Nanobody mutations against chorismate mutase

A phenylalanine on a helix is the landmark of this site on Sandaracinus amylolyticus chorismate mutase, with aliphatic side chains and glutamates nearby. The binder is a 125-residue nanobody. All structures and binding changes here are computed, and none has been checked by measurement.

Target: MSTDSLAELRRRIDEADLALLEALAARRRAVLAIADVKRRHGIAVIQPDRFLALVNDRIATGLSLGLSPAFVQTLFERIHEQAIADQLGVVCSEERASK

Starting nanobody: QVQLVESGGGLVQTGGSLRLSCAASGRTFSLKVMGWFRQAPGKEREFVSSIRLSDGRTFYANSVKGRFTISRDNAKNTVYLQMNSLKAEDTAVYYCAASILRFAIGGRSELYYYWGQGTQVTVSS

Modelled complex:
Amino acid sequence: MSTDSLAELRRRIDEADLALLEALAARRRAVLAIADVKRRHGIAVIQPDRFLALVNDRIATGLSLGLSPAFVQTLFERIHEQAIADQLGVVCSEERASK
Amino acid sequence: QVQLVESGGGLVQTGGSLRLSCAASGRTFSLKVMGWFRQAPGKEREFVSSIRLSDGRTFYANSVKGRFTISRDNAKNTVYLQMNSLKAEDTAVYYCAASILRFAIGGRSELYYYWGQGTQVTVSS
Repeated sequence: MSTDSLAELRRRIDEADLALLEALAARRRAVLAIADVKRRHGIAVIQPDRFLALVNDRIATGLSLGLSPAFVQTLFERIHEQAIADQLGVVCSEERASK
Repeated sequence: QVQLVESGGGLVQTGGSLRLSCAASGRTFSLKVMGWFRQAPGKEREFVSSIRLSDGRTFYANSVKGRFTISRDNAKNTVYLQMNSLKAEDTAVYYCAASILRFAIGGRSELYYYWGQGTQVTVSS
């Protein structure tokens, strides 16, 4: 009956992308607030076991939403890398972070 | 989800050479950097060398530059440390380590997610 135009489908993609960017921005604000709490309490920025558990949970959630496990894993690994870089004040590239 | 197994340690005379290997298994496609750390008795663990798996870029601690060479074989999920001109101060347990973070190439140990059990290298005169 109704046939969605290419333009209408593109608007749906644009809306989803904006929602994604807004969620990533909100996530970044939470990451920075968590970093402040970690600093005050002497908690390490990197907690490998917690990260691995989080990724496995997101893979399971993504699967229930029709997203491939490999895609979700790659996505959250990149998000995690950016979040660690933000907390440490480093550029997310191959530059040396240690002193 | 990733296991690292070192091999190639042993006893060698000052001035000699030794090659360490580290084989990774499990979910290795997530790894971005692999490297070597070492710990001598009574000392803190120190960075030795690292390699970025995507393009082979390397980094070395100053104490080993020109003597040690890190390399990789991505098909085998293995990295190597060629150690030449060995000195008594190179005596240590050598640990393979791996990270999902590209910026771990700089050698901060807290950025490494996976660690091997270590292999002993002993340099005698």

Numbering runs sequentially along each chain, without an antibody scheme. Mutations are always in the binder, and the residues they touch are the target's. Each design is compared with the parent, the best design so far.

1. F29→H replaces a CDR1 phenylalanine that only grazes target Q73. The design scores level with the parent and is set aside. H29 hydrogen-bonds to Q73, but binder R52 loses its salt bridge to target E94, and binder R102 stops packing on E81, so gains and losses may cancel.

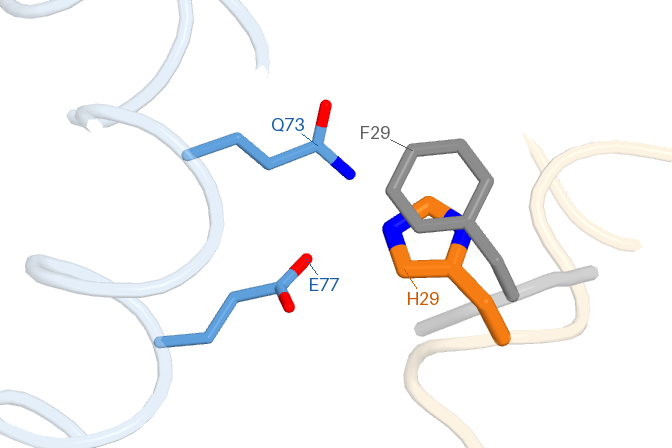
F29→H beside target Q73 and E77, with the old side chain gray, the new one orange and target residues blue. These views use one predicted model apiece and draw its polar contacts as dashes; the description keeps to bonds found in a majority of the models.

2. L111→K changes a CDR3 leucine resting against I46, in a target loop. The modelled interaction gets weaker. No reliable pose emerges, but a charged amine is probably a poor neighbor for isoleucine.

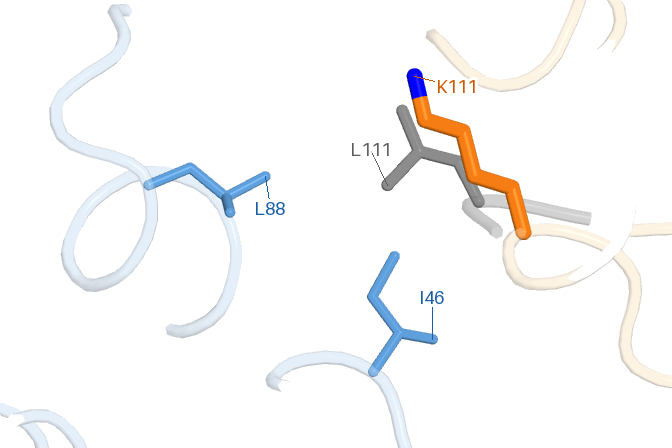
L111→K with target I46 and L88.

3. I100→A + F103→G + Y113→L alters three CDR3 contacts. I100 packs on target F51, and F103 on E81, I84, A85 and V90. Y113 lies against I46, P48, F51 and H80, also hydrogen-bonding to H80. The calculation disfavors the combination, and its placement is uncertain. Losing so much nonpolar surface is the likely cause, though no one mutation can be blamed.

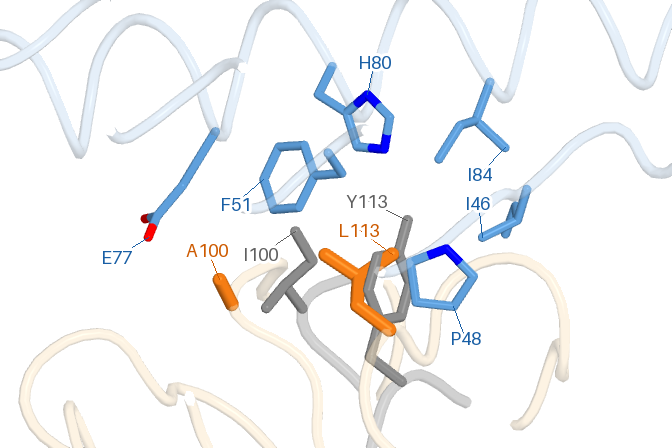
Y113→L and I100→A with target I46, P48, F51, E77, H80 and I84.

4. F29→G + F59→V + Y114→A removes three rings. F29 brushes target Q73, F59 in CDR2 has no lasting contact, and Y114 in CDR3 just reaches L52. Predicted binding is essentially unchanged, and the parent stays. None of the replacements holds a contact, and binder F103 leaves target V90. These rings apparently contribute little in this parent.

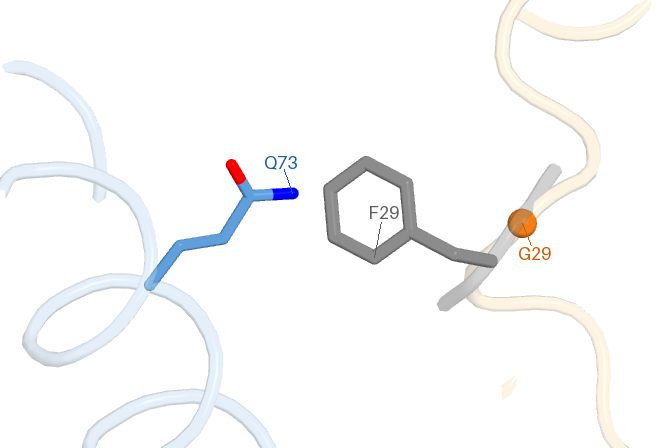
F29→G near target Q73.

5. I100→V + L101→R changes adjacent CDR3 residues that pack on target F51 and E81, respectively. This design scores below the parent. Arginine beside glutamate sounds attractive, but there is no dependable pose to show a salt bridge. Leucine's fit against the nonpolar stem of E81 may matter more than charge.

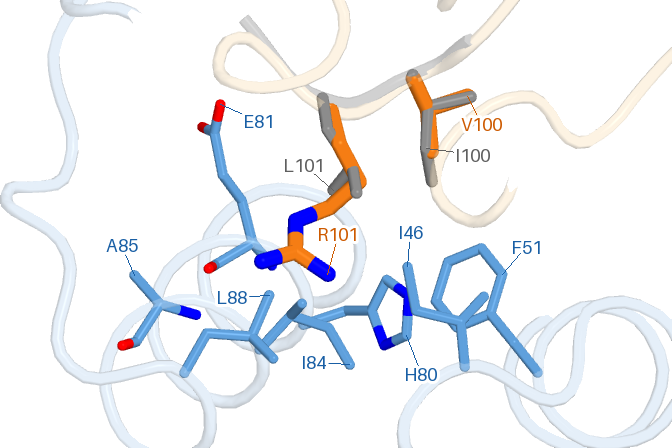
L101→R and I100→V, overlaid on the parent's pose, with target I46, F51, H80, E81, I84, A85 and L88.

6. R57→K + L101→K pairs a CDR2 position lacking steady contact with the leucine on target E81. The result is expected to be a weaker binder, and its pose is unresolved. Position 101 is the likelier culprit, since it touches the target and both designs with a cation there decline.

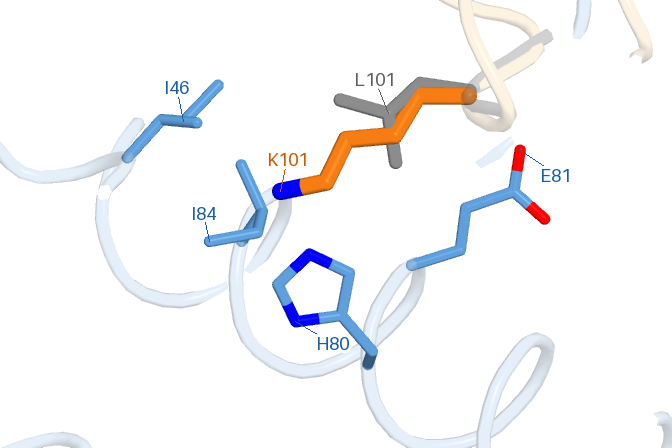
L101→K, overlaid on the parent's pose, with target I46, H80, E81 and I84.

7. S30→T + I100→V changes a CDR1 serine hydrogen-bonded to target Q73 and E77, plus the isoleucine on F51. The calculation favors the pair, which becomes the parent. T30 and V100 both pack on F51, binder K32 gains a salt bridge to target E77, and binder Y114 meets P48. Binder R27 loses its hydrogen bond to Q73, and binder F103 leaves I84 and V90. Two branched side chains may cradle the F51 ring well, though their effects are not separated. Valine's presence here also points to L101→R as the trouble in design 5.

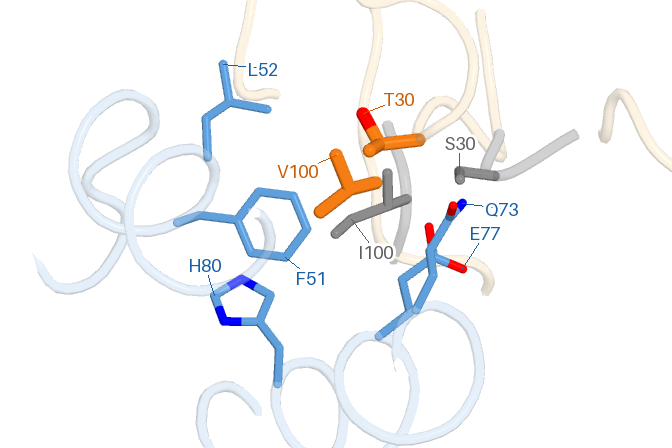
I100→V and S30→T with target F51, L52, Q73, E77 and H80.

8. L101→F + I105→N replaces the leucine now packed on target E81 and I84, and a CDR3 isoleucine on E94. The modelled interaction weakens, leaving no trustworthy pose. A rigid ring may crowd the helix, or asparagine may give up useful packing.

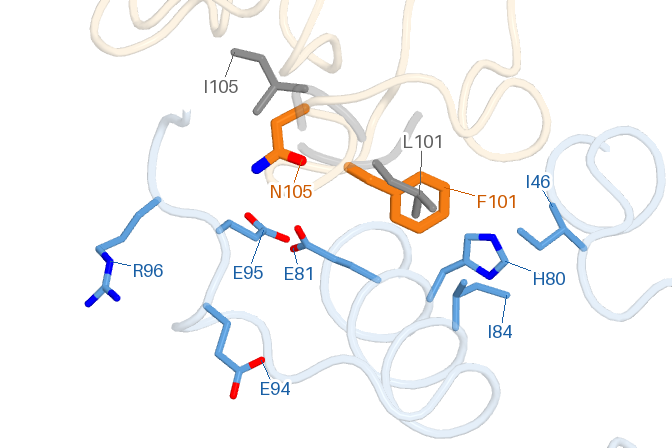
L101→F and I105→N with target I46, H80, E81, I84, E94, E95 and R96.

9. F29→T changes a ring that, in this parent, packs on target Q73. It scores above the parent and is carried forward. T29 hydrogen-bonds to Q73, binder R27 regains its own bond there, and binder F103 and L111 pick up packing on target R96 and I46. Histidine also bonded to Q73 without a gain, so threonine's compact shape or the changed parent probably matters too.

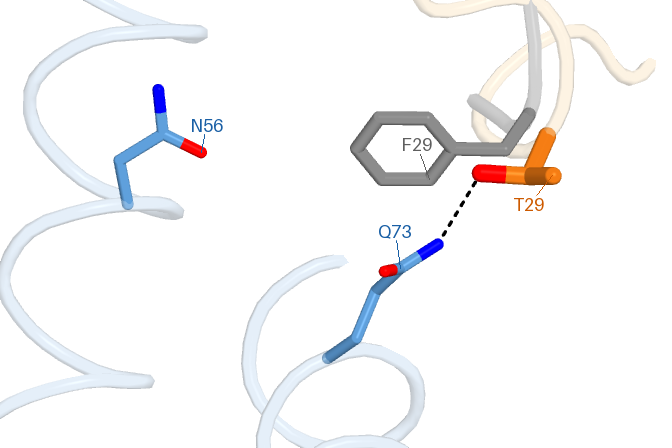
F29→T with target N56 and Q73.

10. K32→G + F103→G strips away the CDR1 salt bridge to target E77 and the ring lying on E81, A85, C92 and R96. The design scores far below the parent and cannot be placed reliably. Either lost contact could be costly, and two glycines may also loosen the loops.

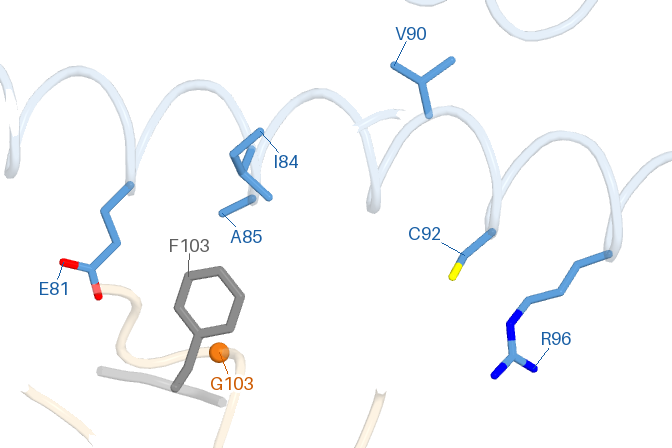
F103→G with target E81, I84, A85, V90, C92 and R96.

11. R27→N + F59→H + E110→L touches all three CDRs. R27 hydrogen-bonds to target N56 and Q73, F59 now packs on S98, and E110 skims I46. The calculation strongly disfavors this set. Asparagine may be too short to reach arginine's partners, but with three mutations and an uncertain pose, that is a guess.

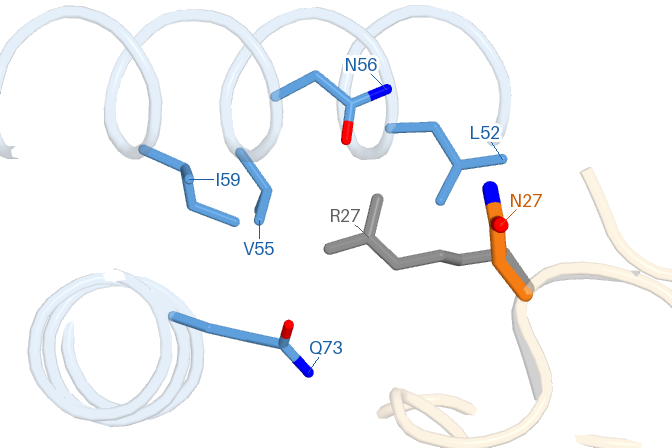
R27→N, overlaid on the parent's pose, with target L52, V55, N56, I59 and Q73.

12. T30→I + Y114→F removes hydroxyls from residues packed on target F51 and P48, respectively. This is expected to be a stronger binder and becomes the parent. I30 packs on E77 and F114 on L52, while binder R52 gains packing on E94 and binder F103 leaves R96. Fully nonpolar side chains plausibly suit the patch around F51 and L52, though the credit cannot be divided.

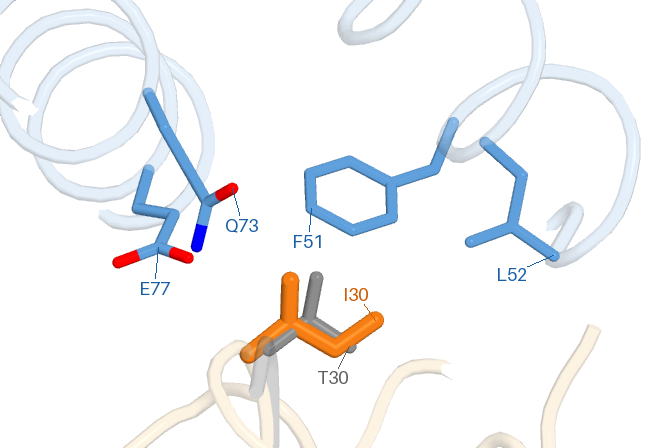
T30→I with target F51, L52, Q73 and E77.

13. F114→L swaps the ring on target L52 for an aliphatic side chain. The modelled interaction gets much weaker. L114 keeps no stable contact, and binder R52 and F59 lose their packing on target E94 and A97. Leucine seems to lack the ring's reach. Alanine was tolerated in design 4, when Y114 hardly met the target, so this position's importance appears to depend on the parent.

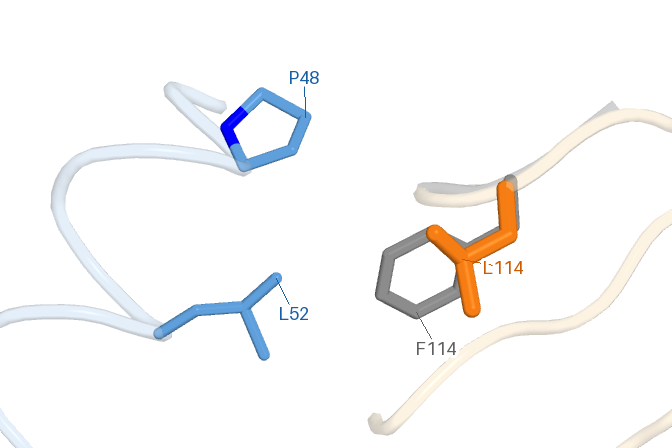
F114→L with target P48 and L52.

14. T29→L + L101→F changes the threonine bonded to target Q73 and the leucine on E81 and I84. The pair is heavily disfavored by the calculation, with no convincing pose. Leucine cannot supply the side-chain hydrogen bond, and F101 is shared with design 8, so both may contribute.

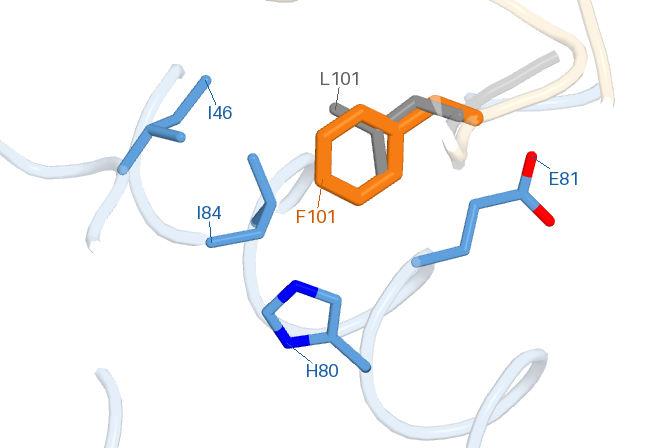
L101→F with target I46, H80, E81 and I84.

15. R27→Y + R52→A + R57→K replaces three arginines. R27 hydrogen-bonds to target N56 and Q73, while in CDR2, R52 packs on E94 and R57 lightly touches E94 and E95. The design scores above the parent and takes its place. Y27 packs on L52, V55 and Q73 and keeps a hydrogen bond to Q73. A52 and K57 make no lasting contact. Binder I30, F59 and R102 lose contacts with target E77, A97 and E94, respectively. Tyrosine likely helps by covering nonpolar surface while still bonding to glutamine, but it is never tested alone.

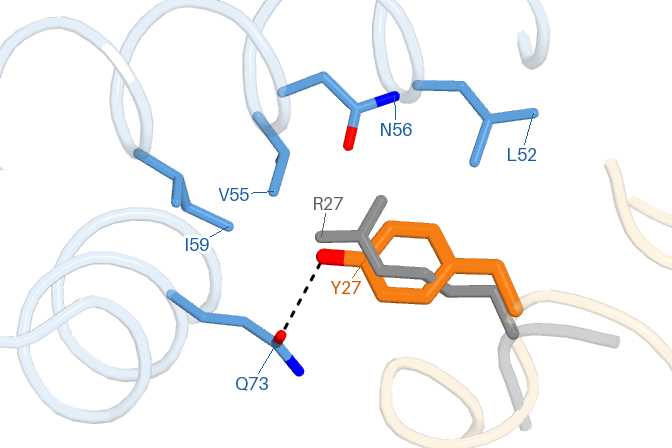
R27→Y with target L52, V55, N56, I59 and Q73.

16. V100→I + F103→W + L111→F enlarges three CDR3 residues. V100 sits on target F51, F103 covers E81, I84 and A85, and L111 grazes I46 and L88. The result is expected to be a much weaker binder. Crowding is plausible, but no firm pose shows where.

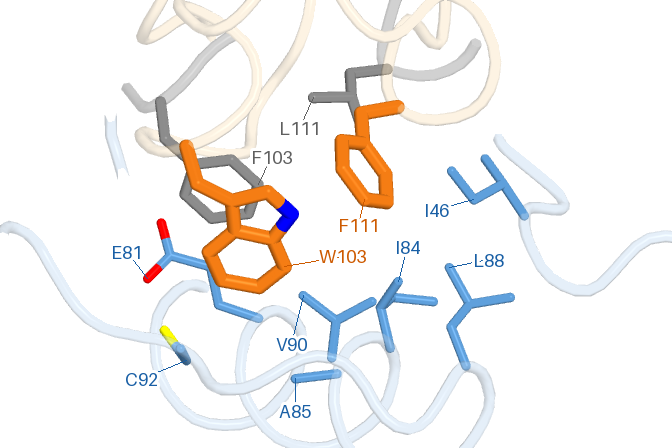
F103→W and L111→F with target I46, E81, I84, A85, L88, V90 and C92.

Design 15 is the best overall and scores far above the start, with a moderately confident modelled interface. It carries R27→Y + F29→T + S30→I + R52→A + R57→K + I100→V + Y114→F.

Final nanobody: QVQLVESGGGLVQTGGSLRLSCAASGYTTILKVMGWFRQAPGKEREFVSSIALSDGKTFYANSVKGRFTISRDNAKNTVYLQMNSLKAEDTAVYYCAASVLRFAIGGRSELYYFWGQGTQVTVSS

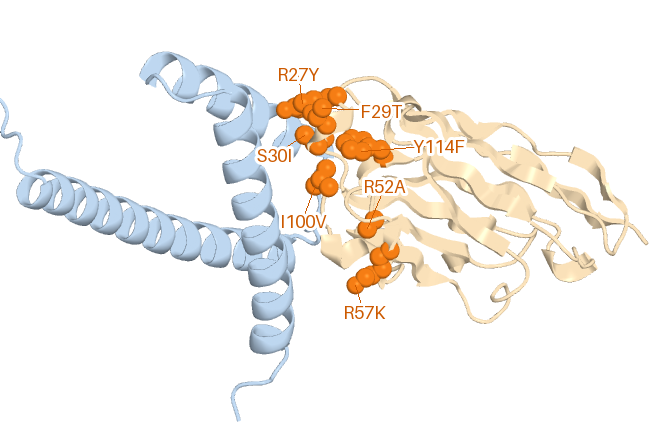
The final complex, with the target pale blue, the binder pale orange and side chains that differ from the start as orange spheres.

The predictions favor nonpolar cover on target F51 and L52. In the final model, branched binder residues I30 and V100 meet F51, while the rings of Y27 and F114 meet L52. Binder Y113 spans target I46, P48, F51 and H80, and binder L101 and F103 lie against E81 and I84.

Around that packing, the favored design has specific polar partners: binder Y27 and T29 bond to target Q73, K32 pairs with E77, and R102 pairs with E81 despite the like charge of target R78 nearby. Steady contacts from binder 52 and 57 appear dispensable.

The calculations argue most directly against lysine at binder 111 and leucine at 114. They also disfavor every design with a cation or ring at 101, or glycine or tryptophan at 103, although those mutations only appear in combination with others.